How can a small protein grip a surface that mixes exposed greasy side chains with acidic and polar ones? It must cover the former without stranding the latter away from water or a hydrogen-bond partner. Here the surface belongs to the large ribosomal subunit protein eL22 from Cyanidiaceae.

Target sequence: MLAKTKKGSGTKKASNRRFVLDCSAPVGDAILDTASLEKFLQDRIKVNGKVGQLGDVVAVTRDGRTRITVLTRVPFSKRYLKYLAKKYLKKQQLRDFLRVVATGPDTYELRYFSIHDEDVEKDQEDMEDEE

Starting binder, a 94-residue helical miniprotein: MIEEAKRKARELERIVRSERGSLEEFERIAREAVEIMRRLAPAGSFRRLHELLEEAIEAMREREGRRGFRRFFRRAGRLFVKFLRLIIRLVEER

Structure prediction before any mutation:
């Protein structure tokens, strides 16, 4: 039986996912512009190891003034979006003030650090280690 | 006025680092600094940031006299100065 005709012929399938990055707090204080963040993501997301070539397999769009949606047809992890968001915050000199918090299975939120929050130093150490 | 706010931020940082810094002195200077920043921007500017500053002061008051207050005061005070300096930067950039 050729029931074992291997799937070697079609193993590179894209996964469809939708991610949301909620920027309500910093947008409300006018310290972050989602248009600027949208362009950063469009320019920096790698597809097949290359930046700036999203084609129709990754779409970065804004939903109102405060949210960014990333639609993907290629392998794209939630953690990769967190990494890029942290990189943007560092570029804007906002990393000391904002953290990227998972608020759902495919959702992040940008929140200000709070006085009761003790994981601030851990997130900053992770960014420094990735250099 | 912006230079006065910067000077108050430095004084607040000194109080936080002092072993004898008091919440009363910190709060007085902190509220003076916040008032300056509110006058330098349109009403309602940086609303969430100002809420964070007030929350820090309120949390310090609630914990005054309890075990671990000095450590909490230093942490919350450093956070206060950090966010105050962010507001100062944002006002200067306008």
């Amino acid at each position: 039986m050729l029931a074992k005709t291997k799937k070697g012929s079609g193993t590179k399938k894209a996964s469809n996912r939708r991610f949301v990055l909620d920027c309500s707090a910093p947008v409300g204080d006018a310290i972050l512009d989602t248009a600027s963040l949208e362009k950063f993501l469009q320019d920096r997301i790698k597809v097949n190891g290359k930046v700036g070539q999203l084609g129709d397999v990754v779409a970065v769009t804004r939903d109102g003034r405060t949210r960014i949606t990333v639609l993907t047809r290629v392998p794209f992890s939630k953690r990769y979006l967190k990494y890029l968001a942290k990189k943007y915050l560092k570029k804007q000199q906002l990393r000391d003030f904002l953290r990227v918090v998972a608020t759902g299975p495919d959702t992040y939120e940008l929140r200000y650090f709070s006085i009761h929050d003790e994981d601030v130093e851990k997130d900053q150490e992770d960014m420094e280690d990735e250099e | 006025m912006i230079e006065e706010a910067k000077r108050k931020a430095r004084e607040l940082e000194r109080i936080v680092r002092s072993e004898r810094g008091s919440l009363e002195e910190f709060e007085r200077i902190a509220r003076e600094a916040v008032e300056i920043m509110r006058r330098l921007a349109p009403a309602g500017s940086f609303r969430r940031l100002h809420e964070l500053l007030e929350e820090a002061i309120e949390a310090m008051r609630e914990r005054e006299g309890r075990r671990g207050f000095r450590r909490f005061f230093r942490r919350a005070g450093r956070l206060f100065v950090k966010f105050l300096r962010l507001i100062i930067r944002l006002v200067e950039e306008r």

Nothing here is measured in a lab: every structure and outcome is a computed prediction.

Initially, binder residues 47–49 in helix 3 make backbone hydrogen bonds to target D29, while helix 4 lies across target I31, F97, Y112 and I115. Each variant is built on and compared with the incumbent, the best design so far. Residues belong to the binder unless marked as the target's.

Problem: I need a binder at least as good as the incumbent. Is R47V/A76V predicted to clear that bar?

Solution: No, it falls far short. V47 keeps the backbone bond to target D29. In helix 4, A76 rests against target I115, but V76 only grazes it, and L79 loses target S114. Branched valine may fit this spot poorly, though either swap could be responsible.

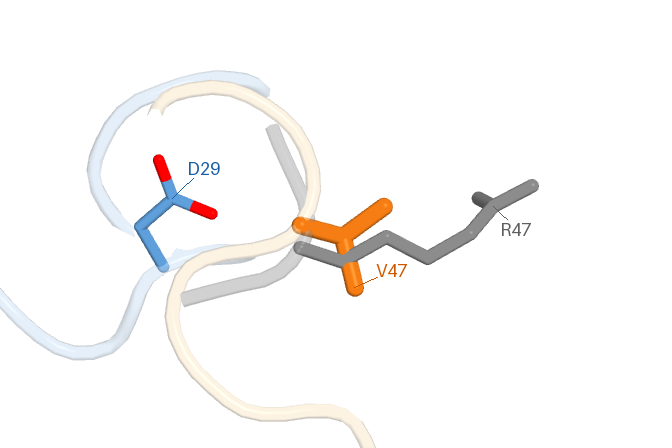
R47V beside target D29, with the old side chain gray, the new one orange and target residues blue. Only one of the repeated predictions is pictured each time, with dashes for its possible hydrogen bonds; only those that persist from model to model count as bonds in the text.

Problem: How does R48K/K82V stack up against the incumbent on predicted binding?

Solution: Far behind it. In helix 3, K48 keeps its backbone bond but leans on target D29 instead of Y112. In helix 4, V82 still touches target F97. Losing arginine's flat end against tyrosine may matter, as may losing lysine's reach.

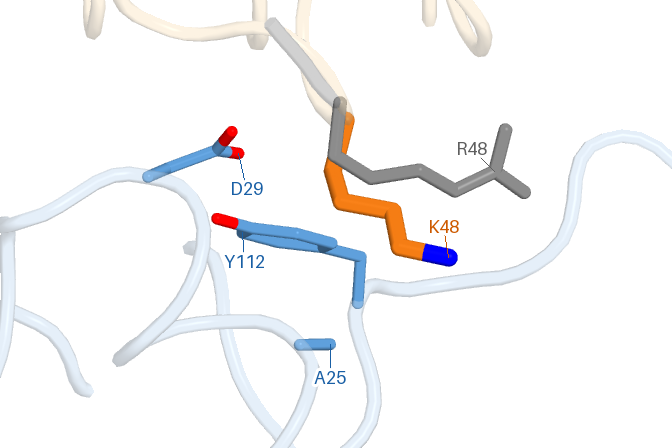
R48K with target A25, D29 and Y112.

Problem: Is P42I/F46Y predicted to bind more tightly than the incumbent?

Solution: Yes, more tightly, so it becomes the incumbent. Both swaps sit in the loop before helix 3. I42 meets target A30, where proline had no lasting contact, while Y46 loses phenylalanine's faint touch on target D29. The binder shifts: S45 replaces residues 47–49 in bonding to target D29, and L79 gains target F97. The added nonpolar contact may help.

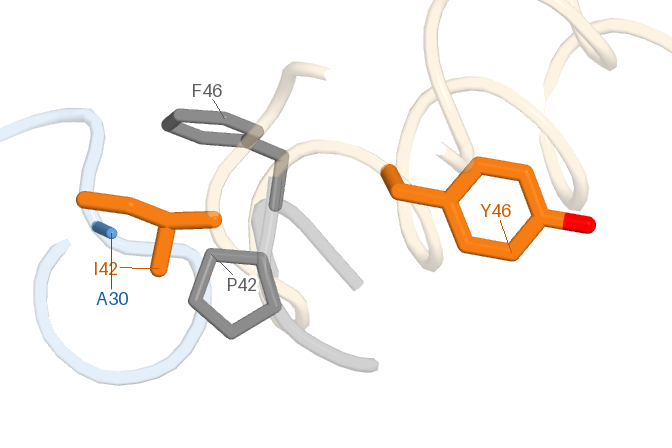
P42I/F46Y near target A30, with the old binder laid onto the new pose.

Problem: Predict the consequence of R48L/L90V for target engagement.

Solution: Probably much weaker engagement. L48 still touches target D29 and Y112, and V90, late in helix 4, still touches target I31. F83 and L86 gain contacts, but S45 loses its backbone-to-backbone bond, and A76 and L79 lose packing. Leucine also offers the nearby acid no positive charge, a possible cost.

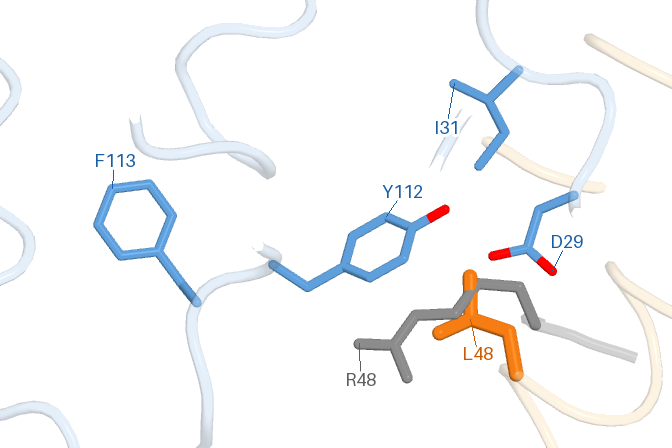
R48L with target D29, I31, Y112 and F113.

Problem: Describe the predicted binding consequence of F83I/L90F.

Solution: Collapse. In the incumbent, F83 in helix 4 covers target I31 and F97, and L90 adjoins target I31. The variant has no reliable modelled placement, so its contacts cannot be read.

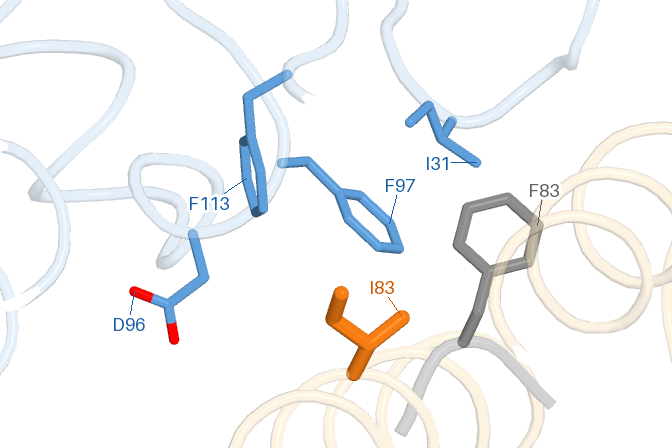
F83I with target I31, D96, F97 and F113.

Problem: True or false: with F83L/L90D, the binder is no longer predicted to bind as well as the incumbent.

Solution: True, by a wide margin, and again its position is uncertain. Both this variant and the last remove the ring at 83, suggesting that smaller aliphatic groups cannot fill its place, although both also alter 90.

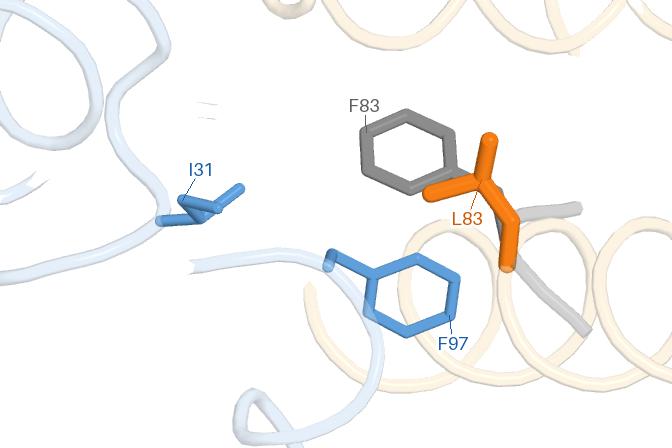
F83L with target I31 and F97.

Problem: Is E62K/R63Y expected to be at least as good as the incumbent?

Solution: No, it falls short. These helix 3 positions lie near target H116. K62 loses glutamate's glancing contact, and Y63 merely brushes the histidine that arginine hydrogen-bonded. That lost bond is a plausible cause.

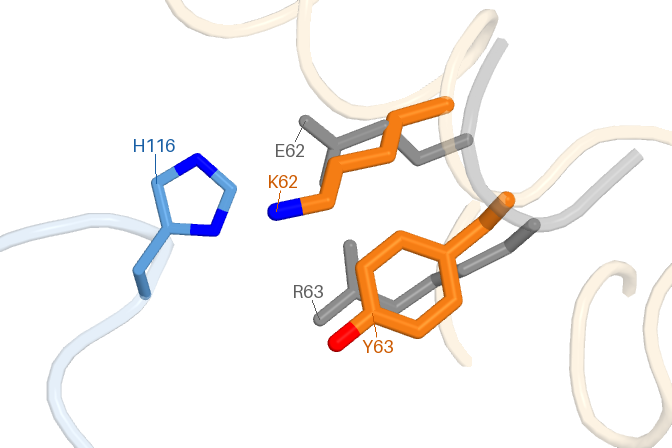
E62K/R63Y with target H116.

Problem: Where does L40E/L79F stand against the incumbent on predicted binding?

Solution: Ahead of it, and both swaps carry forward. Position 40 in helix 2 has no stable target contact either way. In helix 4, L79 touches target F97, whereas F79 also reaches target I115. A broader ring bridging two hydrophobic residues is the likely explanation, though E40 may contribute indirectly.

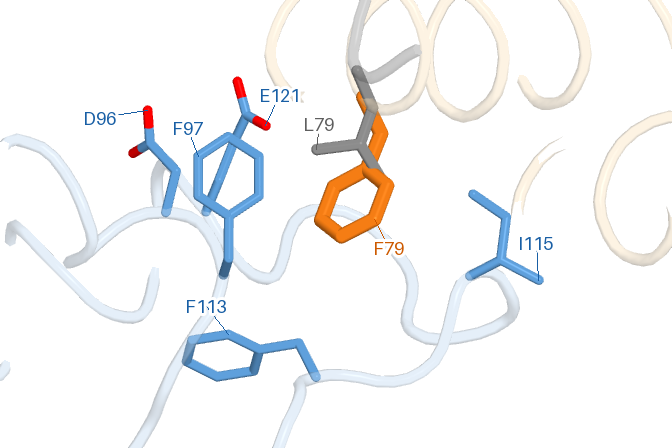
L79F with target D96, F97, F113, I115 and E121.

Problem: Does the model have L52V/L90F binding more tightly than the incumbent?

Solution: No, less tightly. Shortening L52 in helix 3 removes its contact with target I115, which A76 also loses. F90 keeps target I31, and R48 gains a salt bridge to target D29. These apparently cannot make up for the lost packing.

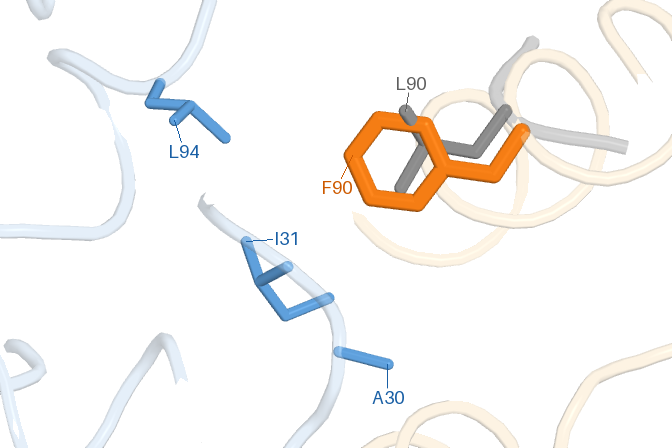
L90F with target A30, I31 and L94.

Problem: What should A59E/R75K do to target engagement?

Solution: Probably weaken it. In helix 3, E59 hydrogen-bonds to and rests against target H116, which alanine hardly reached. But R75 in helix 4 had a salt bridge to target E118, and K75 only skims target D117 and E118. Arginine's longer, forked side chain may suit this acidic edge better.

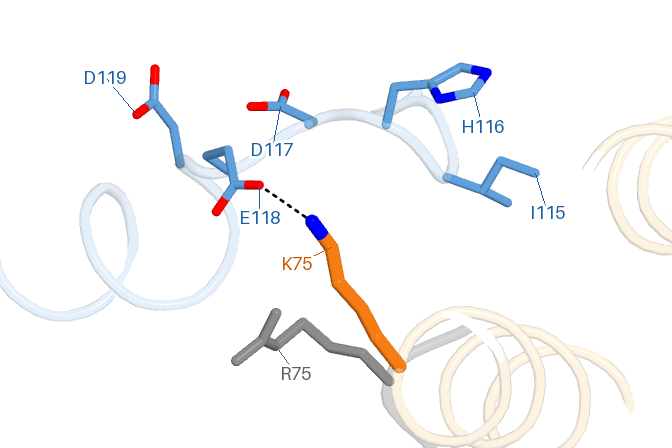
R75K with target I115, H116, D117, E118 and D119.

Problem: What is the predicted effect of K82T/R89T on binding?

Solution: Decline, and a steep one. Both sit in helix 4. T82 retains target F97 but loses lysine's salt bridge to target D96. T89 loses arginine's bond to the target Q92 backbone and its contact with target Q93. The binder shifts, surrendering the I42 and S45 contacts as Y46, R47 and L49 engage target D29. Threonine seems too short for these polar partners.

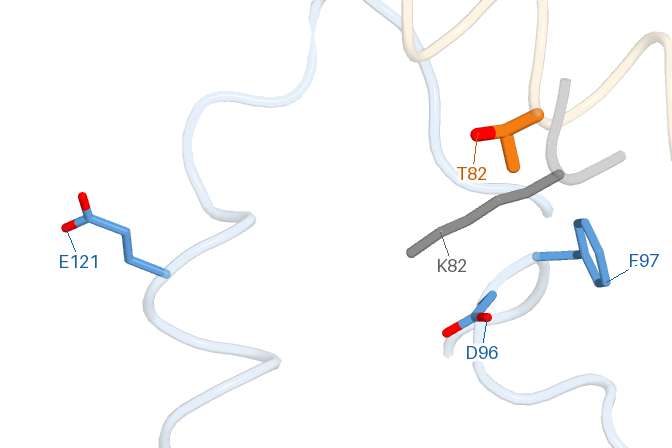
K82T with target D96, F97 and E121.

Problem: True or false: H50F/L90F is predicted to bind less well than the incumbent.

Solution: False; it is predicted to bind better and takes over. Position 50 in helix 3 makes no persistent target contact before or after, and F90, like leucine, lies against target I31. The binder shifts, trading the I42 and S45 contacts for the original backbone bonds from residues 47–49 to target D29. Since L90F also appears in losing variants, its value may depend on context, or F50 may be helping indirectly.

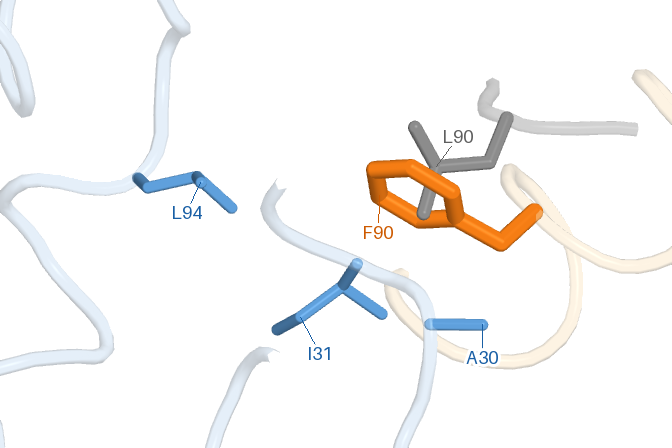
L90F with target A30, I31 and L94.

Problem: Does L49A/E55M meet the incumbent's standard in the predictions?

Solution: No, it comes in below. Within helix 3, A49 keeps its backbone bond but loses leucine's packing against target D29 and Y112. M55 loses a marginal contact with target I115. The backbone bond alone appears insufficient.

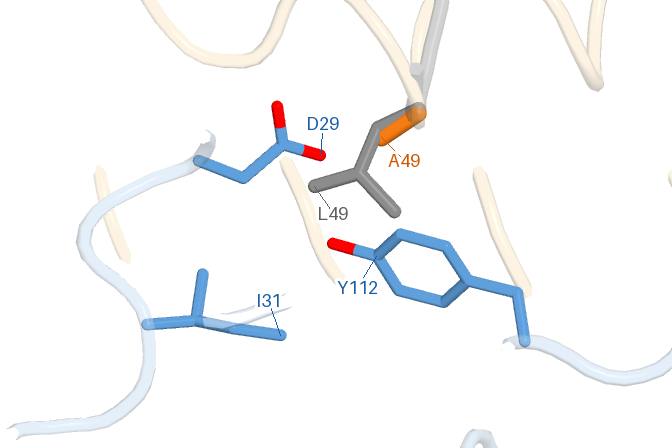
L49A with target D29, I31 and Y112.

Problem: How does Y46F/F90L compare with the incumbent on computed binding?

Solution: Behind it. Loop residue Y46 now touches target D29 and I31, while F46 keeps only the latter. L90 still meets target I31, and R89 gains packing on target Q93. The hydroxyl at 46, the larger ring at 90, or both may be useful.

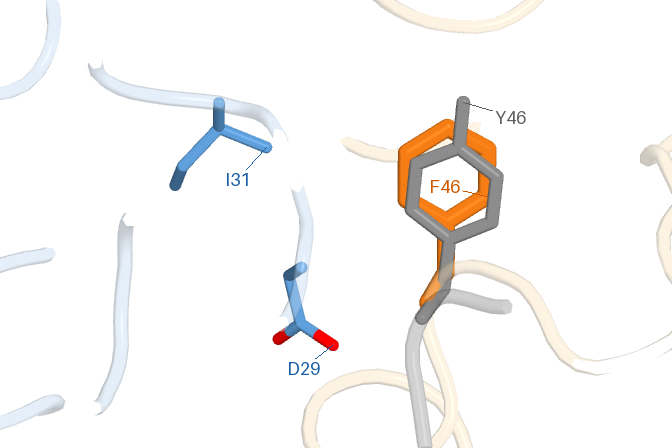
Y46F with target D29 and I31.

Problem: Is R89I/F90D expected to hold the target more tightly than the incumbent?

Solution: No, less tightly. Isoleucine cannot reproduce R89's hydrogen bonds to the backbone of target Q92 and Q93. D90 still touches target I31 but puts a charge against a greasy side chain. Both plausibly cost more than R75's new bond to the target I115 backbone repays.

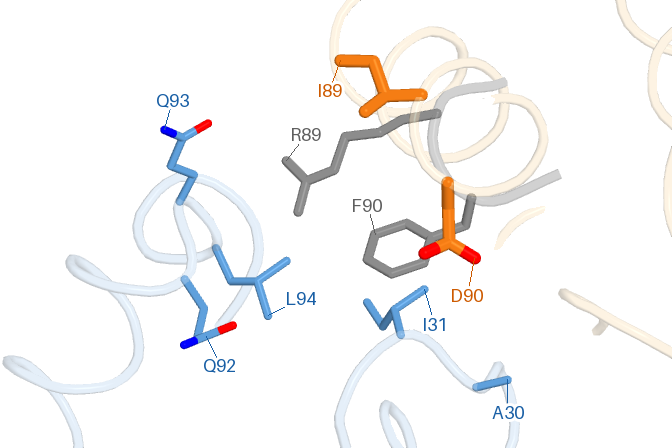
R89I/F90D with target A30, I31, Q92, Q93 and L94.

Problem: Forecast target engagement with E55R/F83I.

Solution: Probably far weaker. R55, like glutamate, scarcely reaches target I115. I83 keeps target F97 but loses phenylalanine's contact with target Y112, and L49 loses its backbone bond to target D29. With position 90 unchanged this time, suspicion of the missing ring at 83 grows.

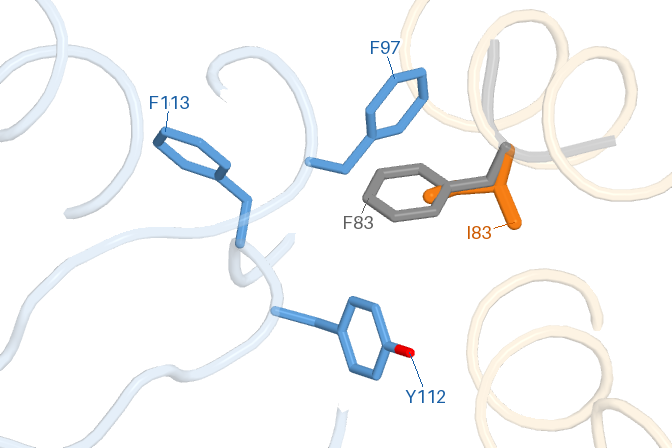
F83I with target F97, Y112 and F113.

The best design carries L40E/P42I/F46Y/H50F/L79F/L90F. It is predicted to bind far better than the start, with a confidently modelled interface.

Final sequence: MIEEAKRKARELERIVRSERGSLEEFERIAREAVEIMRREAIAGSYRRLFELLEEAIEAMREREGRRGFRRFFRRAGRFFVKFLRLIIRFVEER

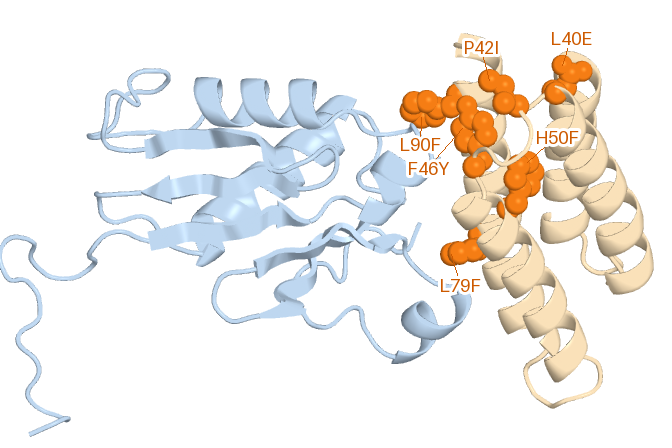
The final complex, with the target pale blue, the binder pale orange and side chains that differ from the start as orange spheres.

Because swaps come in pairs, individual preferences remain inferences. The predictions favor an aromatic core on helix 4: F79 against target F113, S114 and I115, F83 against target F97 and Y112, and F90 near target I31. F72, a small A76 and L86 complete that face. They favor Y46 beside target D29 and I31, backbone bonds from residues 47–49 to target D29, and R48, L49 and L52 covering target Y112.

At the rim, they favor long basic side chains: K82 by target D96, R89 reaching the backbone of target Q92 and Q93, and arginines at 63 and 75, toward target H116 and E118. They argue against removing the ring at 83, trimming the leucines at 49 and 52, shortening those basic residues, or placing an acid against target I31.